Side-chain changes in a nanobody designed against archaeal ribosomal protein eS6

The nanobody covers a surface of the archaeal small ribosomal subunit protein eS6 made up of a largely nonpolar loop, a neighbouring strand and helix, and a charged stretch near the C-terminus.

Target sequence: MEIKLVISDPSSGKAHQFELKDEKARIFLGKKIGDTVDLTPIGFPGYKVKITGGSDKDGFPMRKDVQGTGRRRILLSSGPGYRPREKGIRKRKTVRGNTISEEIVQVNVKVIESGEKSLEELRGG

Starting nanobody: QWQLVESGGGLVQAGGSLRLSCTASGFTFSKYHNAWYRQTAGNEREWVAFILTSGSTIYAKSVKGRFTISRDNAKNTVYLQMNSLKPEDTAVYYCATVVYDKESGLIYFYWGQGTPVTVSS

Predicted structure:
């Protein structure tokens, strides 16, 4: 299992990307959009994050309002998976459920509790 | 080559204490974040404590107040002082050094061989 972890830091306004493999990625299995995850065990001391979204192996976006791990075709007005050119137009689009499975390749999170070192400092050693 | 060697494990009664040591060779501990993890059979390794390059420490909730991680830079050694031990603290304890690769974005853990700790009731 391998995921790209995209960490948005509201305090700096920046996003940071990390590659997680195997046991480090598995901490996200079964978690849902909105869940809090402590990143300390996987090498981010003191960081707690909230899952905001993600994408599966074929690029389908996760949606908070779709339960489970599977793909679903749903009628969308807007949001992840559909940006209409005209108001009121709805289309059926394939999206991913809100629960992380082994088919998820990107997980988006935001920092809700910062560690002692910034994410830039952690990358520097 | 980089090596980490743990020592100090053993059998101890509940309520007792042990001090684990981890000595590095081939690199300087204080340049990196260092940690203790522990593992029971059939489970993934569980984080116990971190010591950061700054010297600051962070603990898992299950050990906070009972365990202390520290570093002796002159001996290139990291310690885990374990007090008020409980049977659920029984595990193989592993020392780790955490290294970030800027180019790949990968996080590497360098592990020691582990030292077993058994806490009898």
């Amino acid at each position: 299992m391998e995921i790209k972890l995209v960490i948005s830091d509201p305090s700096s306004g920046k996003a940071h990307q990390f590659e997680l493999k195997d046991e480090k990625a598995r901490i996200f299995l079964g978690k849902k959009i909105g869940d809090t995850v402590d990143l300390t065990p996987i090498g981010f001391p003191g960081y707690k994050v909230k899952i905001t979204g993600g994408s599966d192996k074929d690029g389908f976006p996760m949606r908070k309002d779709v339960q489970g791990t599977g793909r679903r075709r749903i009628l969308l007005s807007s949001g992840p998976g559909y940006r209409p050119r005209e108001k009121g137009i709805r289309k059926r689009k394939t999206v991913r459920g809100n629960t992380i499975s082994e088919e998820i390749v990107q997980v988006n999170v935001k920092v809700i509790e910062s560690g002692e070192k910034s994410l830039e400092e952690l990358r520097g050693g | 080559q980089w090596q980490l060697v743990e020592s100090g494990g053993g059998l101890v009664q509940a309520g007792g204490s042990l001090r684990l040591s981890c000595t590095a060779s081939g690199f300087t501990f204080s340049k990196y974040h260092n940690a203790w993890y522990r593992q029971t059979a059939g489970n993934e390794r569980e984080w116990v404590a971190f010591i950061l390059t700054s010297g600051s420490t962070i603990y898992a909730k299950s050990v906070k107040g009972r365990f202390t991680i520290s570093r002796d830079n002159a001996k290139n050694t990291v310690y885990l002082q374990m007090n008020s031990l409980k049977p659920e603290d029984t595990a193989v304890y592993y020392c780790a050094t955490v290294v970030y690769d800027k180019e790949s974005g990968l996080i590497y853990f360098y592990w020691g061989q582990g030292t077993p700790v058994t806490v009898s009731s």

Numbering is sequential along each chain and follows no antibody scheme. The binder's framework and all three CDRs meet the target loop T40–P45, while CDR2 also reaches target E116 and CDR3 pairs with the backbone of target E19. All structures and outcomes are computed rather than measured, with each effect obtained by comparing modelled interfaces. Each trial changes binder residues in the working design, the highest-ranked sequence at that point.

Trial 1. H33I, Y100L and F109W alter three contacts: H33 lies against target P45, K117 and L122, Y100 meets target G43 and L122, and F109 covers target K24 and I42. The variant ranks far lower. The model cannot place it reliably, so contacts offer no explanation.

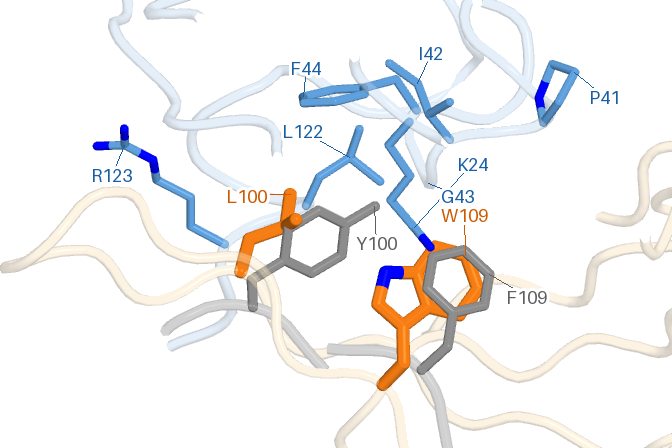
Y100L and F109W near target K24, I42, G43 and L122, with old side chains gray, new ones orange and target residues blue. These views use one predicted model apiece and draw its polar contacts as dashes; the text follows the consensus of the predictions, so the two can differ.

Trial 2. S56R, K102E and I107L replace a serine hydrogen-bonded to target E116, a lysine against target R123 and G124, and an isoleucine on target F44. The set is predicted to be strongly deleterious. No dependable complex emerges, leaving the cause open.

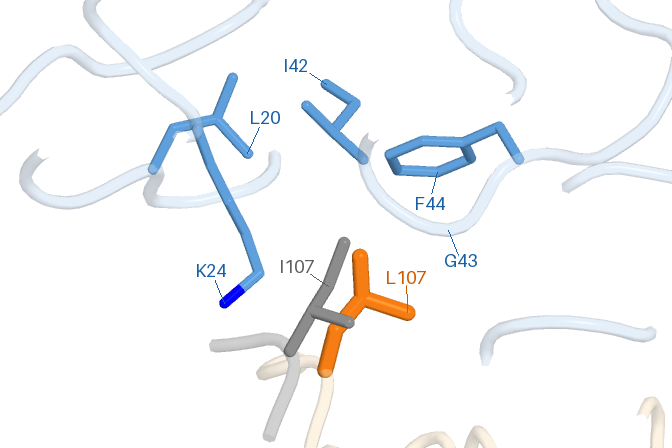
I107L beside target I42, G43 and F44.

Trial 3. G105N and L106Q change CDR3, where G105 pairs with the backbone of target E19 and L106 rests on target E19 and K21. The pair ranks higher and enters the working design. N105 keeps the pairing, contacts target Q17 and F18, and hydrogen-bonds to target R123, while Q106 retains leucine's partners. The binder shifts, losing the salt bridge from its E44 to target R26. The asparagine's added contacts may outweigh that loss, although neither change is isolated.

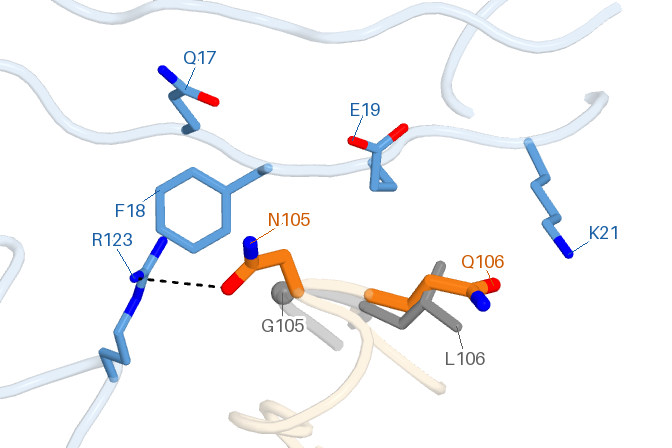
G105N and L106Q with target Q17, F18, E19, K21 and R123.

Trial 4. S56R, Y100F and I107L are combined. S56 now grazes target K117, Y100 bonds to the target G43 backbone and touches L122 and R123, and I107 meets target F18, K24 and F44. The result scores above the working design and replaces it. The binder shifts again: F100 sits against target F18, L122 and R123, L107 covers target G43 and F44, R56 brushes target E116, and binder E44 regains its salt bridge. Phenylalanine may suit this partly nonpolar site. Because S56R and I107L are accommodated here, the drop in trial 2 may reflect K102E or the different CDR3 background.

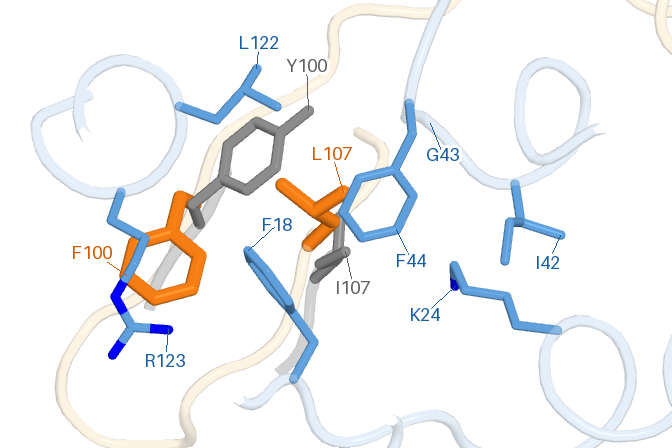
I107L and Y100F among target F18, G43, F44, L122 and R123.

Trial 5. S54H and I58W replace CDR2 residues that respectively hydrogen-bond to target E116 and touch target P45. By the model, this variant is much less likely to bind. W58 spans target P45 and G46, but H54 finds no stable partner and binder L52 leaves target E116. Loosening around that glutamate is a plausible cause.

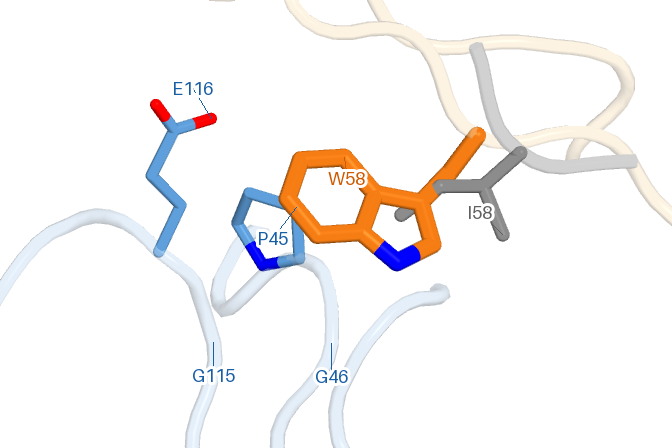
I58W next to target P45 and G46.

Trial 6. H33N and K102S shorten a histidine on target P45 and K117 and a lysine that now only skims target R123 and G124. The predicted effect is neutral, and neither is retained. N33 makes faint contacts and S102 has no lasting ones, suggesting that the old side chains contribute little here.

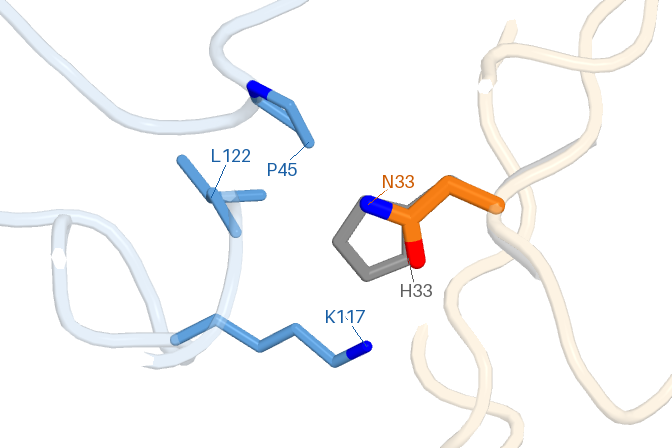
H33N near target P45, K117 and L122.

Trial 7. F100Y and N105G restore two starting residues. F100 contacts target F18, L122 and R123, and N105 hydrogen-bonds to target Q17, E19 and R123. The reversion ranks lower. G105 keeps only the backbone pairing with target E19, and Y100 loses target L122; either loss could matter.

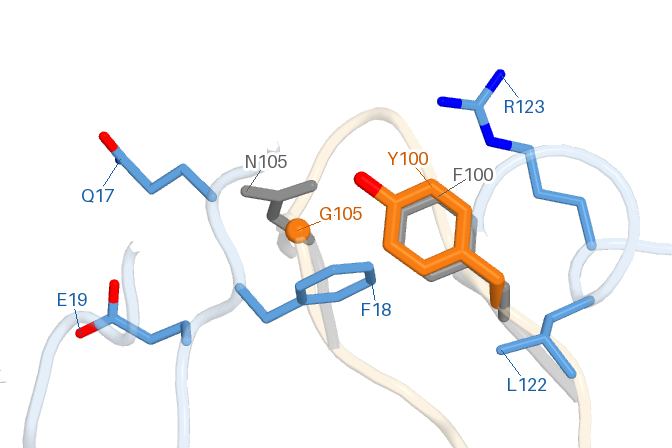
F100Y and N105G with target Q17, F18, E19, L122 and R123.

Trial 8. H33E and N105K put charges in place of the histidine on target P45 and K117 and the asparagine bonded to target Q17, E19 and R123. The variant ranks about level, so the working design stands. E33 forms a salt bridge with target K117, whereas K105 loses the bonds to target Q17 and R123. A gain and a loss may cancel.

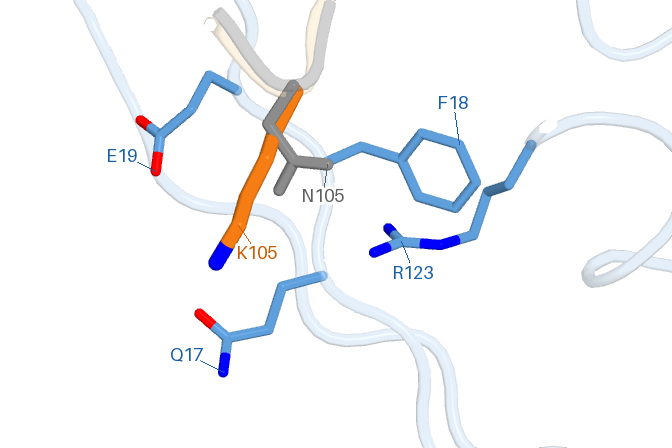
N105K beside target Q17, E19 and R123.

Trial 9. S54N and V98L enlarge the serine bonded to target E116 and a valine in marginal contact with target G43. Together they score below the working design. L98 settles against that glycine, but N54 has no persistent contact. The lost hydrogen bond may cost more than the added packing returns.

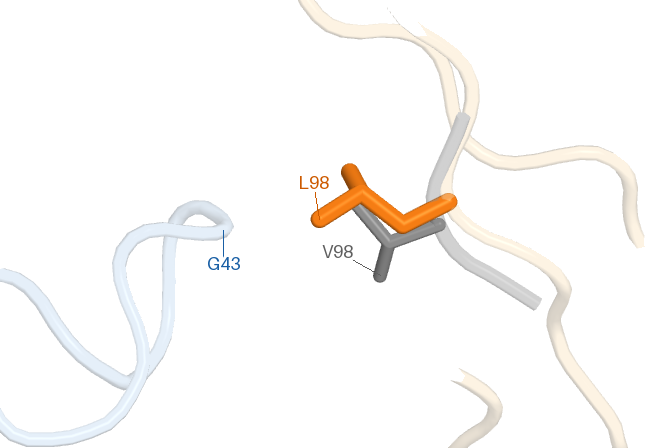
V98L next to target G43.

Trial 10. F50Y and F100W modify two rings, the first on target T40 and P45, the second on target F18, L122 and R123. The pair is predicted to be strongly deleterious. Both keep their partners, and Y50 adds hydrogen bonds to the target backbone at T40 and G43, so the contacts do not explain the drop.

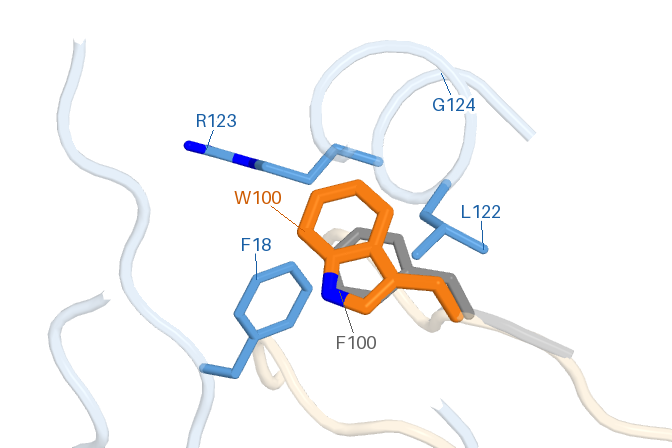
F100W among target F18, L122 and R123.

Trial 11. K31D, I58T and N105F replace a lysine grazing target K117, the isoleucine on target P45, and the asparagine bonded to target Q17, E19 and R123. This design ranks far lower. Its position on the target is uncertain, and no single change can be blamed.

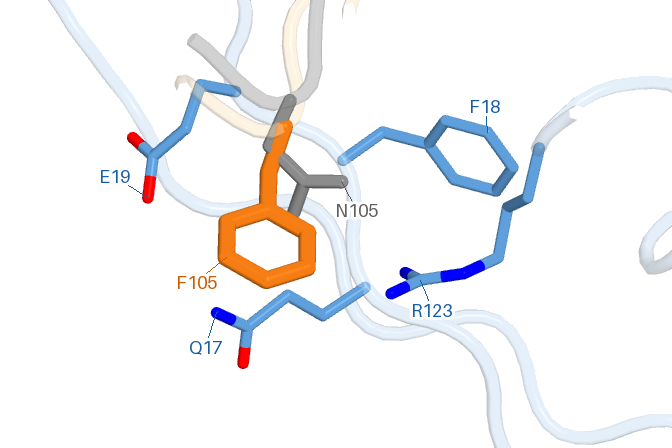
N105F near target Q17, F18, E19 and R123.

Trial 12. H33E, F50I and V98Y all border the target's nonpolar loop, where binder H33 touches P45, F50 covers T40 and P45, and V98 skims G43. The model makes binding much less likely and gives no reliable arrangement. Since E33 is tolerated in trial 8, the lost ring at 50 or the added bulk at 98 is the likelier cause.

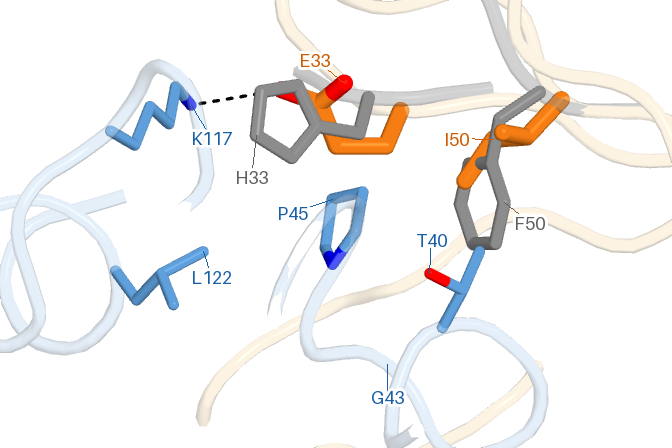
H33E and F50I with target T40, P45 and K117.

Trial 13. H33D and I58L change two residues on target P45, of which H33 also touches target K117. The combination is predicted to be beneficial and becomes the working design. D33 forms a salt bridge with target K117, binder T53 gains a hydrogen bond to the same lysine, and L58 stays on target P45. Charge pairing probably helps, although the leucine's share cannot be separated.

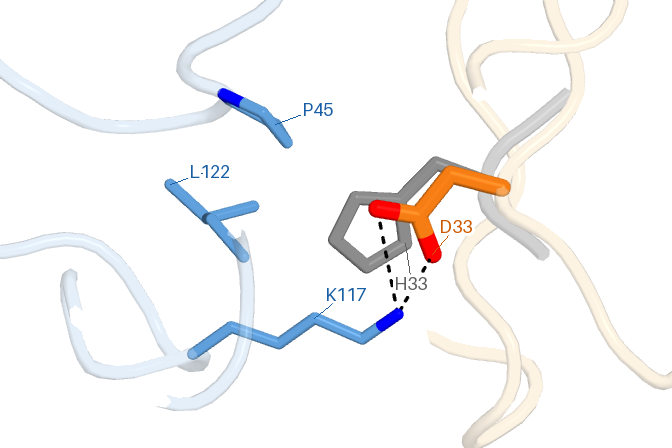
H33D beside target P45, K117 and L122.

Trial 14. D33R and S104R substitute arginine for the aspartate paired with target K117 and a serine lightly touching target E19. The variant scores far below the working design. R33 reaches target G43, P45 and L122, while R104 remains peripheral. Losing the salt bridge and placing a positive charge near the target lysine is the likely penalty.

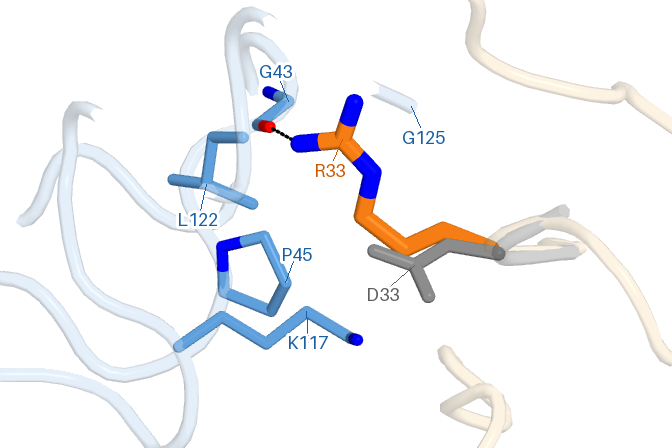
D33R among target G43, P45, K117 and L122.

Trial 15. D33T and S54D replace the partners of target K117 and E116, respectively. The pair ranks far lower. The binder shifts, and neither new residue holds a contact. Both polar links are gone, and D54 may also be repelled by the target glutamate.

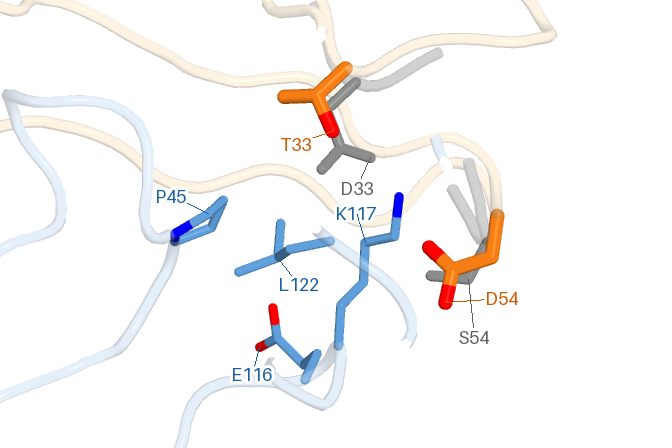
D33T and S54D near target E116 and K117.

Trial 16. F100Y and N105Y place tyrosines where F100 contacts target F18 and R123 and N105 bonds to target Q17, E19 and R123. The predicted effect is deleterious. Y100 gains a hydrogen bond to target R123, but Y105 loses those to target Q17 and R123. As in trial 7, the asparagine's bonds appear valuable, though both trials also introduce Y100.

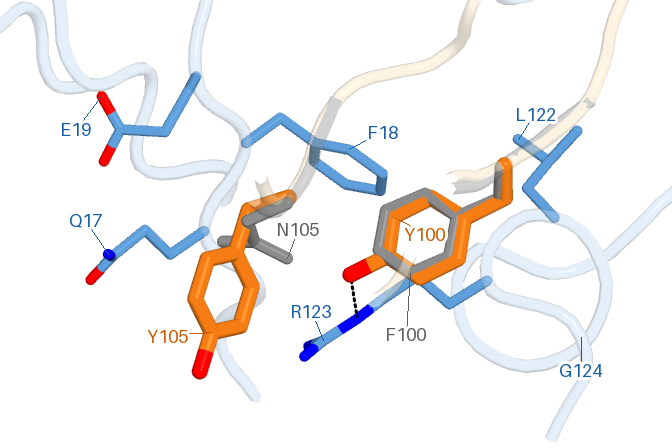
N105Y and F100Y with target Q17, F18, E19 and R123.

Trial 17. S54R and S104T replace the serine bonded to target E116 and the one brushing target E19. The ranking is essentially unchanged, and neither is carried forward. R54 forms salt bridges with target E116 and E121, T104 stays marginal, and binder T53 loses its hydrogen bond to target K117. Arginine may be tolerated because, unlike histidine, asparagine or aspartate here, it still engages target E116.

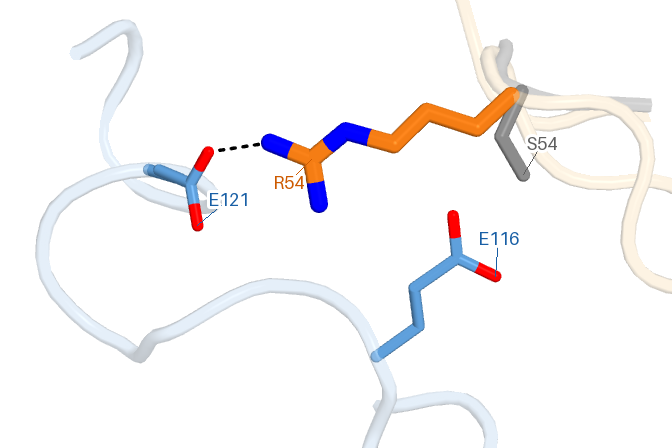
S54R beside target E116 and E121.

The best design overall comes from trial 13 and carries H33D, S56R, I58L, Y100F, G105N, L106Q and I107L. It ranks far higher than the start, and its interface is predicted with confidence.

Final nanobody: QWQLVESGGGLVQAGGSLRLSCTASGFTFSKYDNAWYRQTAGNEREWVAFILTSGRTLYAKSVKGRFTISRDNAKNTVYLQMNSLKPEDTAVYYCATVVFDKESNQLYFYWGQGTPVTVSS

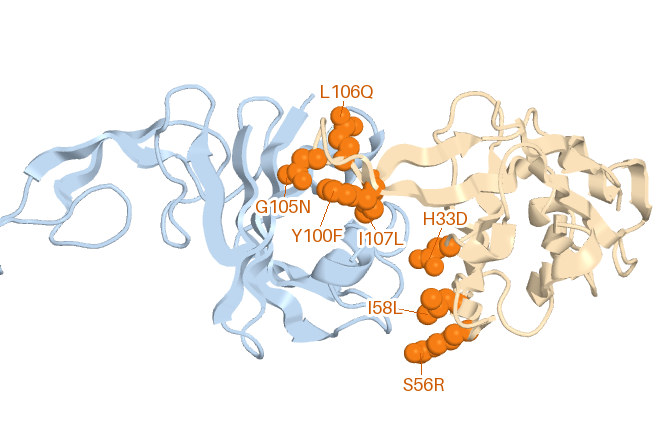
The final complex, with the target pale blue, the binder pale orange and side chains that differ from the start as orange spheres.

The predictions favor a binder that covers the target's T40–P45 loop with nonpolar side chains, here W47, F50, L52, L58, L107 and F109, and sets F100 against target F18 and R123. Around this core they favor three polar anchors: aspartate at 33 for target K117, serine or arginine at 54 for target E116, and asparagine at 105 for target Q17, E19 and R123. They disfavor designs with a positive charge at 33, a residue at 54 that releases target E116, or an aromatic residue at 105, and no design replacing F50 or F100 ranks higher. Because every trial combines changes, these preferences for individual positions remain inferences.